The target was nitrogen regulatory protein P-II: MKKLVALNLELVVTIVDGGSGPDVIDITKGAGASGGTILHGRGAGVHDAGRFLGIEIEPEKDIVLTLVPESLTNKVLDALSVEMKLCQPGNGIAFVIDLDKVIGISKIAEYSKVVELDNLLDEDKR

The starting binder was an antibody Fv, with its heavy and light chains each numbered sequentially: VH: EVQLVESGGGLVQPGRSLKLSCLASGSTFDLFSLKWIRQAPGKGLEWVASIFPNIDLTYYADTVKGRFTISRDNARNTLYLQMTSLRSEDTALYYCAALQGGTAPGGAQFWGPGTVVTVSS VL: EIVLTQSPTTMAASPGEKVTLNCLASSSISYMTWYQQKSGASPKLWIYGTSKLASGVPNRFSGSGSGTSYSLAISSMEAEDVATYYCLHRSPNSPLTFGAGTKLELK

Structure prediction before any mutation:
């Protein structure tokens, strides 16, 4: 059984108001991404109400995880910045996490590097 | 504030074409994901098509796919719906709707008053 | 594809009565949106994010639900609440999905 490892992938994390996650998916797919995962969370900021007349009001957020080949990351960020207006206060944030190695990816071959895990174990010797 | 005004509706025969326009005024037009939504007489709301402001990404309802084309002209603050091969079931009040990105989950935020399209012999 | 089934199709209520309108989704979703449409007018956003009232919506309205079952409630019916109410969901790659509507009338 081949143990395949994908290299040169990045994770784009996009945090927007709750319910806007589907827009993020559509925008990133329009820029070439394969899709994403939407998580639901809560956020707080300098403009949050926090409390109102003894009732706590917490803003709900969608967190979208988009795995992309590093060659596409800037195109995806540009599309998100423009279409979600992320440079305006309160509209959301996107950032990129470098991924050293990824396994379990069967359809991201177009702009990524795929190697066998055993080859990487030999390189880890020192 | 954004205001939307549709135009171009009218009476047409089946099989003919019609182009709807939606003029946006107020804040910047290029900030909006834009949609056409229609309502047949005495019936509910039906989504028709969507377009994103600055990328060439469009979506269509299955009932209109291949016959309708949504487009926009950011310089003229205008959304278009080119309708071809019109059928009697396309008879409806057509609304233009705008969602300012990231502000309201799940729905359009601004609606025009609509323009009437009647497809009849 | 998500299908939204609204019930009842038509409902009548006397002033002061509690009203509950239901929306059933064909599979689990995270958020529900509600629109109010009065005769001869464009739809208005009424409730978003399942339970949050749009600007100008009276506090007698509330929204609730999770998974496949969602509702809009009016704690005390008023004449101005006569309208058709639509539930709405947005999915990725599929735009707006509307229910068929519930027509609320004054008894």
């Amino acid at each position: 059984m081949k143990k395949l490892v994908a290299l040169n992938l990045e994770l784009v994390v996009t945090i927007v108001d709750g319910g806007s996650g589907p827009d993020v998916i559509d925008i990133t797919k329009g820029a070439g991404a394969s899709g994403g995962t939407i998580l639901h969370g809560r956020g707080a900021g300098v403009h949050d109400a926090g409390r109102f007349l003894g009732i706590e009001i917490e803003p709900e957020k969608d967190i979208v995880l988009t795995l992309v080949p590093e060659s596409l990351t800037n195109k995806v960020l540009d599309a998100l910045s423009v279409e979600m207006k992320l440079c305006q206060p309160g509209n959301g944030i996107a950032f990129v996490i470098d991924l050293d190695k990824v396994i379990g990816i069967s359809k991201i071959a177009e702009y990524s590097k795929v190697v066998e895990l055993d080859n990487l174990l030999d390189e880890d010797k020192r | 504030e954004v205001q939307l005004v549709e135009s171009g509706g009218g009476l047409v025969q089946p099989g003919r074409s019609l182009k709807l326009s939606c003029l946006a005024s107020g804040s910047t037009f290029d900030l909006f994901s834009l949609k056409w939504i229609r309502q047949a007489p005495g019936k509910g709301l039906e989504w028709v098509a969507s377009i994103f402001p600055n990328i060439d990404l469009t979506y269509y309802a299955d009932t209109v796919k291949g016959r309708f084309t949504i487009s926009r002209d950011n310089a003229r603050n205008t959304l278009y719906l080119q309708m071809t091969s019109l059928r009697s079931e396309d008879t409806a009040l057509y609304y233009c709707a705008a969602l300012q990105g990231g502000t309201a989950p799940g729905g359009a935020q601004f609606w025009g008053p609509g323009t009437v399209v009647t497809v009849s012999s | 594809e998500i299908v939204l089934t609204q019930s009842p199709t038509t409902m009548a209520a006397s002033p002061g009565e509690k009203v509950t309108l239901n929306c059933l989704a064909s599979s689990s979703i995270s958020y529900m949106t509600w629109y109010q449409q009065k005769s001869g007018a464009s739809p208005k956003l009424w409730i978003y994010g399942t339970s949050k009232l749009a600007s100008g919506v009276p506090n007698r309205f509330s929204g609730s639900g999770s998974g496949t079952s969602y509702s809009l409630a009016i704690s005390s019916m008023e004449a101005e609440d006569v309208a058709t109410y639509y539930c709405l969901h947005r999915s990725p790659n599929s735009p707006l999905t509307f229910g068929a509507g519930t027509k609320l009338e004054l008894k």

The site centred on a target helix bearing Pro22, Asp23, Ile25, Asp26, Ile27 and Lys29. The heavy chain also reached target Glu83 and Lys85, while the light chain met the Gly18–Gly19 loop and the strand residues His40 and Asp62. All structures and effects described here came from computation, with no experimental measurement.

The first step combined heavy p.Phe29Ser and p.Phe52Tyr, and tighter binding was computed. In CDR-H2, Phe52 had rested against target Asp26 and Ile27. Tyr52 kept that packing, extended it to Asp23 and Glu83, and hydrogen-bonded to both aspartates. Ser29 in CDR-H1 only brushed target Lys85. A hydroxyl offered to carboxylates was the likelier source of the gain, although the replacements were not separated. The pair became the parent, the best design so far and the basis for the next step.

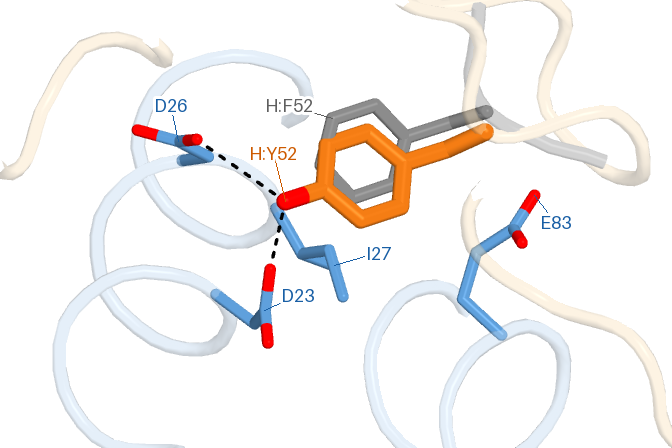
Heavy p.Phe52Tyr is shown with target Asp23, Asp26, Ile27 and Glu83, with the old side chain gray, the new one orange and the target blue. Throughout, dashed lines are the polar contacts of just the one model drawn; the text counts only contacts that most of the models share.

For heavy p.Asn54Asp, the predicted binding outlook was strongly negative. Asn54 in CDR-H2 had packed against target Val82 and Glu83 and hydrogen-bonded to the latter. The variant could not be placed reliably on the target. Aspartate keeps the shape of asparagine but exchanges a hydrogen-bond donor for a negative charge, which Glu83 plausibly repelled. The parent was retained.

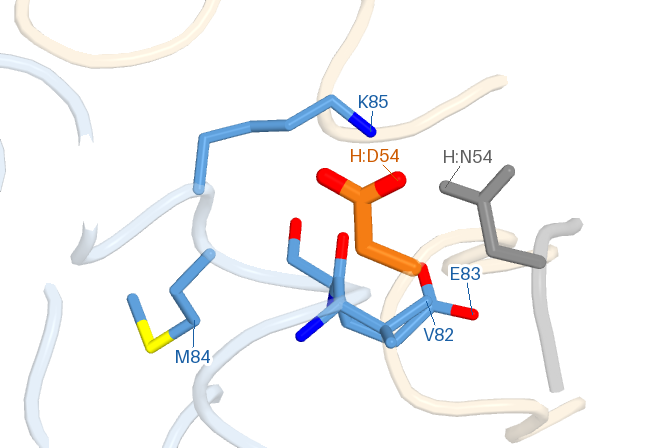
Heavy p.Asn54Asp is overlaid on the parent's pose beside target Val82, Glu83, Met84 and Lys85.

With light p.Tyr31Asn and p.Pro92Phe, predicted binding moved downward. Tyr31 in CDR-L1 had covered target Gly18 and Gly19 and hydrogen-bonded to His40 and Asp62, whereas the shorter Asn31 reached only the glycines. In CDR-L3, Phe92 stayed on target Ile25 but traded Pro22 for Ile38. The binder shifted, and heavy Tyr52 lost its hold on target Asp23 and Ile27. Either the lost reach or the added bulk could have been responsible, and both replacements were dropped.

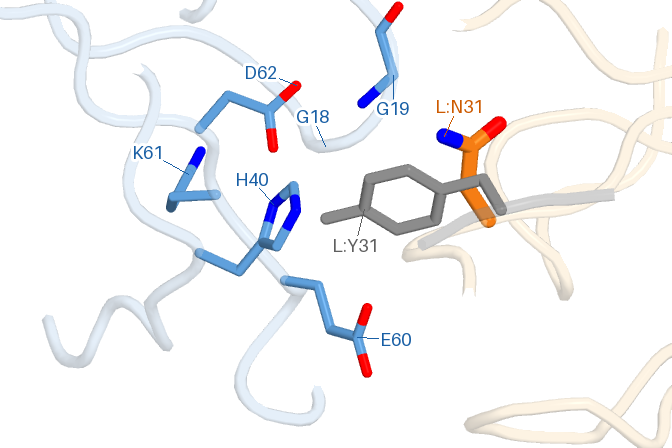
Light p.Tyr31Asn is shown with target Gly18, Gly19, His40 and Asp62.

Heavy p.Tyr59Lys with p.Gly106Val was computed to leave binding essentially unaltered. Lys59 in CDR-H2 formed a salt bridge with target Asp26 in place of the tyrosine's hydrogen bond to that residue's backbone. Val106 in CDR-H3 settled against target Gly19. However, light Asn93 and Ser94 lost their backbone hydrogen bonds to Asp26, so gains and losses may have cancelled. The parent stood.

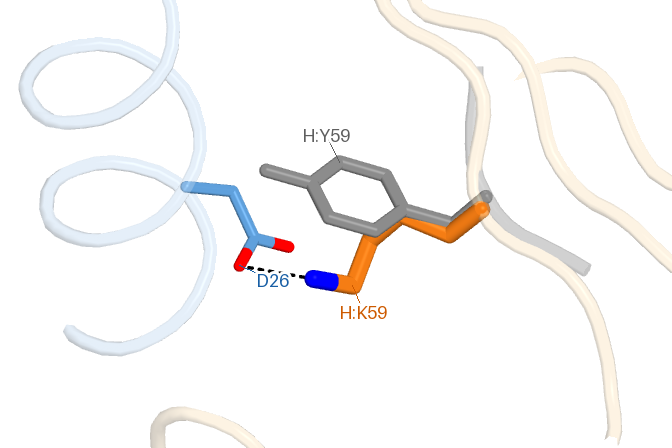
Heavy p.Tyr59Lys is shown with target Asp26.

The modelled outlook for heavy p.Gly101Val was positive. Gly101 in CDR-H3 had scarcely reached target Asn91, while valine packed against both Asn91 and Met84. A small branched hydrophobe presumably filled space that glycine had left empty beside the methionine. Because this replacement was made alone, the gain could be assigned to it, and it joined the parent.

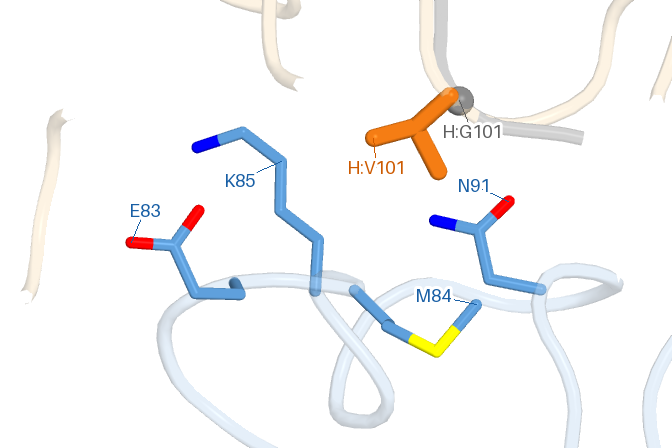
Heavy p.Gly101Val is shown with target Glu83, Met84, Lys85 and Asn91.

Heavy p.Tyr52Ile together with light p.Ser91Thr lowered predicted binding. Ile52 kept only the packing on target Glu83, giving up Ile27 and the hydrogen bonds to Asp23 and Asp26. Light position 91 grazed target Pro22 as either serine or threonine. The contacts therefore pointed to the missing ring and hydroxyl as the probable cause, consistent with the first step. Neither replacement was kept.

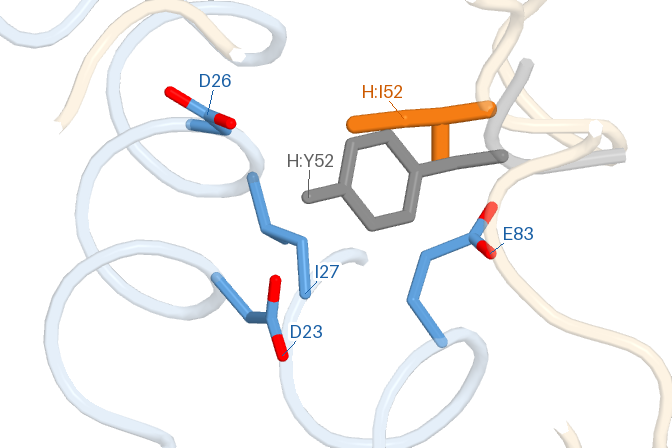
Heavy p.Tyr52Ile is shown with target Asp23, Asp26, Ile27 and Glu83.

For heavy p.Pro105Ile with light p.Asn93Tyr, computed binding was about the same. Pro105 in CDR-H3 had lain against target Gly19 and Ser20, but isoleucine found no lasting contact. Tyr93 in CDR-L3 exchanged a hydrogen bond to target Lys29 for packing on Lys29 and Ile25, while its backbone still bonded to Asp26. The ring's added surface may have offset the losses. The parent was unchanged.

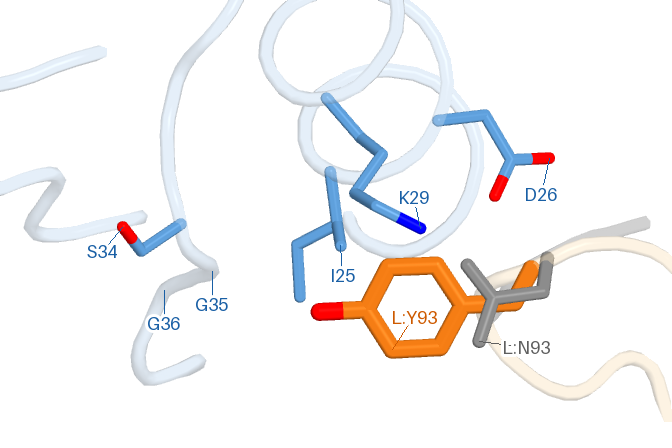
Light p.Asn93Tyr is shown with target Ile25, Asp26 and Lys29.

The outlook for heavy p.Phe32Leu with light p.Pro92Ala was predicted to be neutral. Leu32 in CDR-H1 preserved the phenylalanine's contact with target Asp23 and added Met84. Ala92 held target Ile25 but released Pro22. Both smaller nonpolar side chains seemed tolerable, at least together, but neither was carried forward.

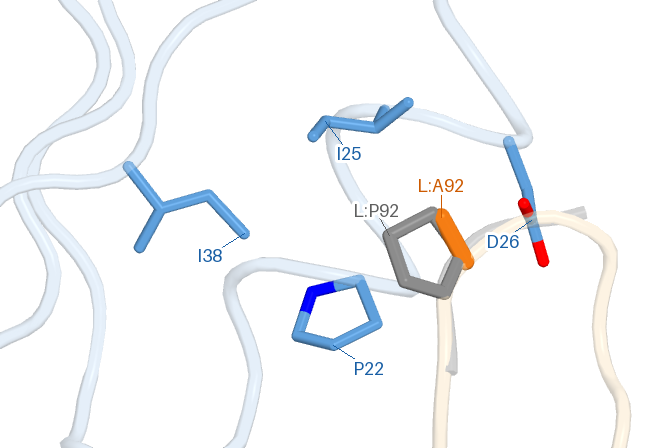
Light p.Pro92Ala is shown with target Pro22, Ile25, Asp26 and Ile38.

Heavy p.Ile55Arg with light p.Ser94Gly sent predicted binding upward. Ile55 in CDR-H2 had touched target Ala79 and Glu83, with a backbone hydrogen bond to the latter, yet Arg55 made no persistent contact. Gly94 in CDR-L3 kept the serine's backbone bond to target Asp26. Elsewhere, heavy Phe32 gained packing on target Ile27, Glu83 and Met84. The benefit may have come from this resettling or from a positive charge near an acidic surface, since direct contacts at the replaced positions did not explain it. The pair entered the parent.

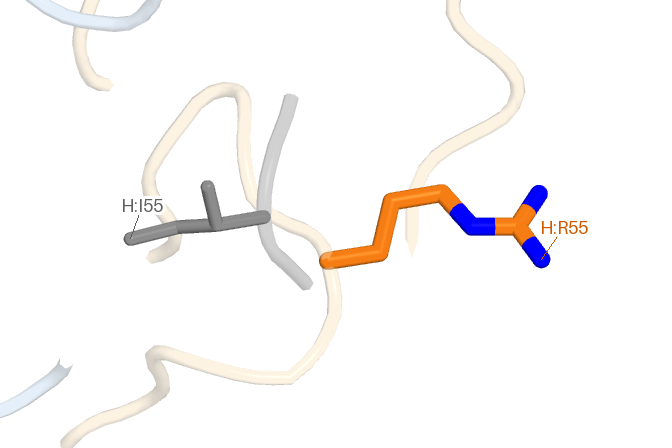
Heavy p.Ile55Arg is shown with the old binder overlaid on the new pose and no target residue near enough to draw.

Much weaker binding was computed for light p.Tyr31Arg with p.Pro92Trp. No dependable pose emerged, so new contacts could not be read. Arginine might have paired with target Asp62, but it lacks the rigid ring that had lain across Gly18, Gly19 and His40. Tryptophan may also have been too large for the proline's place against target Pro22 and Ile25. As in the third step, the two effects could not be disentangled, and the parent was retained.

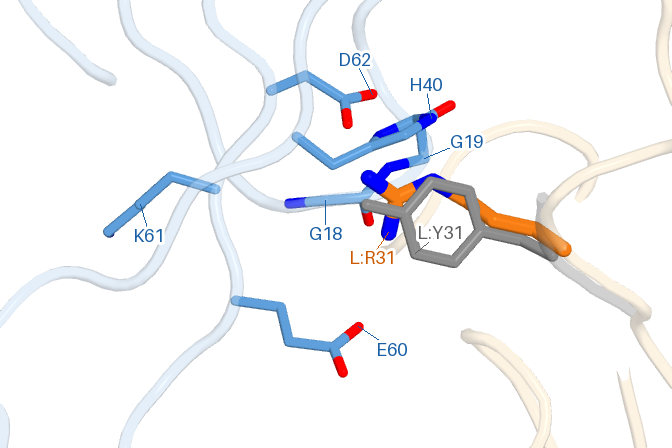
Light p.Tyr31Arg is overlaid on the parent's pose beside target Gly18, Gly19, His40 and Asp62.

Heavy p.Pro105Arg had a negative predicted outlook. The proline's packing on target Gly19 and Ser20 disappeared, and arginine found no stable partner. A compact ring probably suited this small-residue surface best. Isoleucine had lost the same contacts without a net penalty, so either its accompanying replacement had compensated or arginine carried an extra cost. Pro105 stayed.

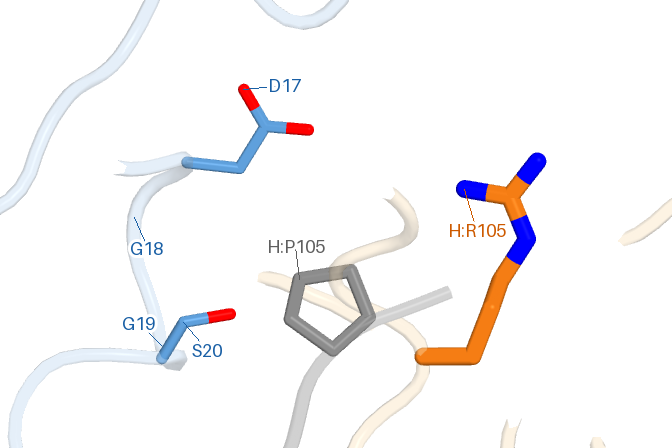
Heavy p.Pro105Arg is shown with target Asp17, Gly18, Gly19 and Ser20.

With light p.Gly49Pro and p.Pro92Thr, modelled binding fell sharply. Position 49 in CDR-L2 went from skimming target Glu60 to skimming Gly18, and Thr92 retained the packing on target Pro22 and Ile25. These contacts did not account for so large a drop. Replacing flexible glycine with rigid proline may have strained the loop, but this was not tested alone. Both replacements were discarded.

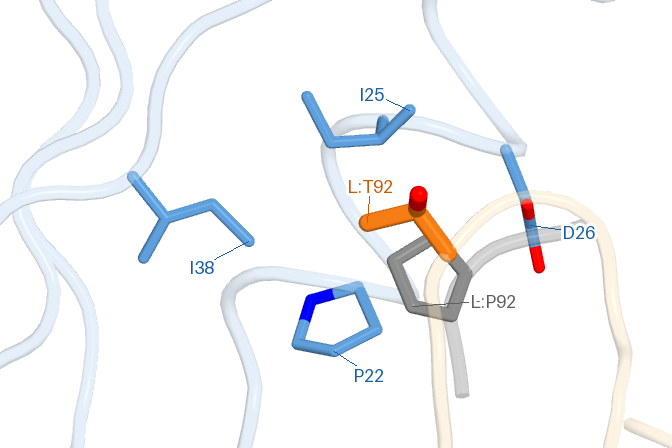
Light p.Pro92Thr is shown with target Pro22, Ile25, Asp26 and Ile38.

Tighter binding was computed for light p.Ser30Asp with p.Leu96Asn. Asp30 in CDR-L1 packed against target His40 and hydrogen-bonded to it, as serine had. Position 96 in CDR-L3 had no regular target contact before or after, and light Gly94 lost its backbone bond to target Asp26. A carboxylate may be a better partner for histidine than a hydroxyl, although the contacts alone showed no gain. This variant became the parent.

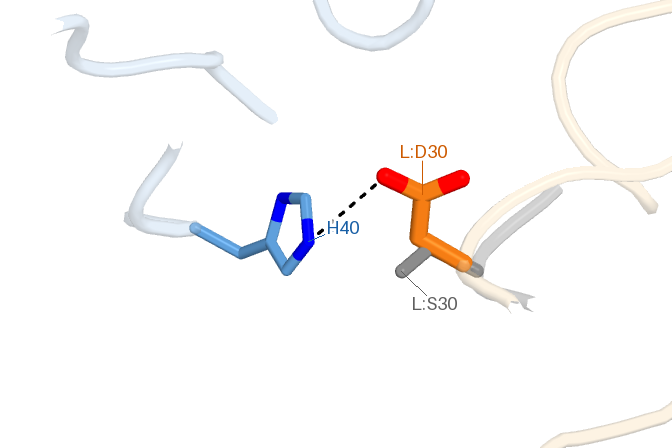
Light p.Ser30Asp is shown with target His40.

For light p.Asp30Gln with p.Ser91Leu, the predicted outlook was negative. The longer Gln30 still touched target His40 but lost the hydrogen bond, and Leu91 merely grazed target Pro22, like serine. Heavy Arg55 gained a salt bridge to target Asp78, while heavy Asp30 lost one to Lys85. The result suggested that His40 preferred a short polar partner, though the leucine may have contributed. The parent was kept.

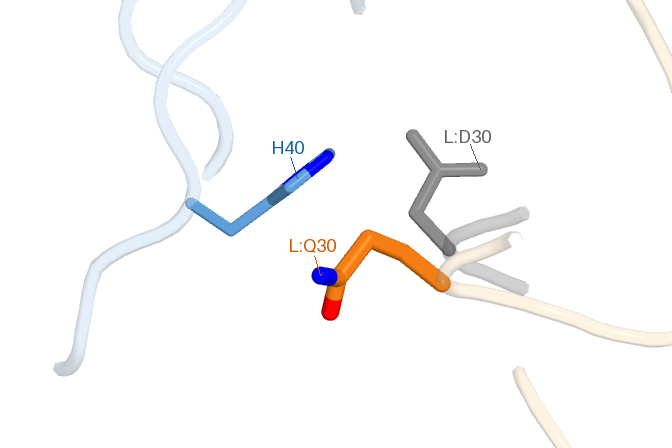
Light p.Asp30Gln is shown with target His40.

The best design carried heavy p.Phe29Ser, p.Phe52Tyr, p.Ile55Arg and p.Gly101Val, with light p.Ser30Asp, p.Ser94Gly and p.Leu96Asn. It was predicted to bind far better than the starting antibody, through a confidently modelled interface.

Its sequence was: VH: EVQLVESGGGLVQPGRSLKLSCLASGSTSDLFSLKWIRQAPGKGLEWVASIYPNRDLTYYADTVKGRFTISRDNARNTLYLQMTSLRSEDTALYYCAALQVGTAPGGAQFWGPGTVVTVSS VL: EIVLTQSPTTMAASPGEKVTLNCLASSSIDYMTWYQQKSGASPKLWIYGTSKLASGVPNRFSGSGSGTSYSLAISSMEAEDVATYYCLHRSPNGPNTFGAGTKLELK

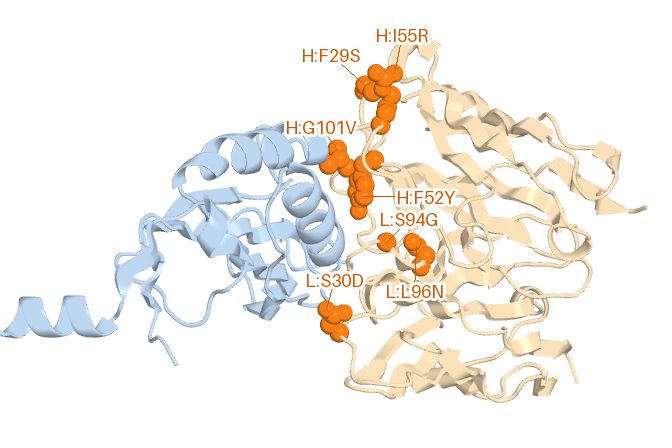
The whole final complex is shown with the target pale blue, the binder pale orange and the side chains that differ from the start as orange spheres.

Overall, the predictions favored a binder that met target Asp23 and Asp26 with hydrogen-bond donors and positive charge, supplied by heavy Tyr52 and light Arg90. They favored nonpolar packing around target Ile27 and Met84, from heavy Phe32 and Val101, and a neutral amide at heavy 54 beside target Glu83. The target's glycine loop, His40 and Asp62 were best served by heavy Pro105, light Tyr31 and a short hydrogen-bonding residue at light 30, while light 92 appeared to suit proline or alanine against target Ile25.

The clearest things to avoid were an acid at heavy 54 and arginine at heavy 105. With less certainty, because the replacements came in pairs, the predictions also disfavored removing either heavy Tyr52 or light Tyr31, placing a large aromatic or threonine at light 92, and introducing proline at light 49.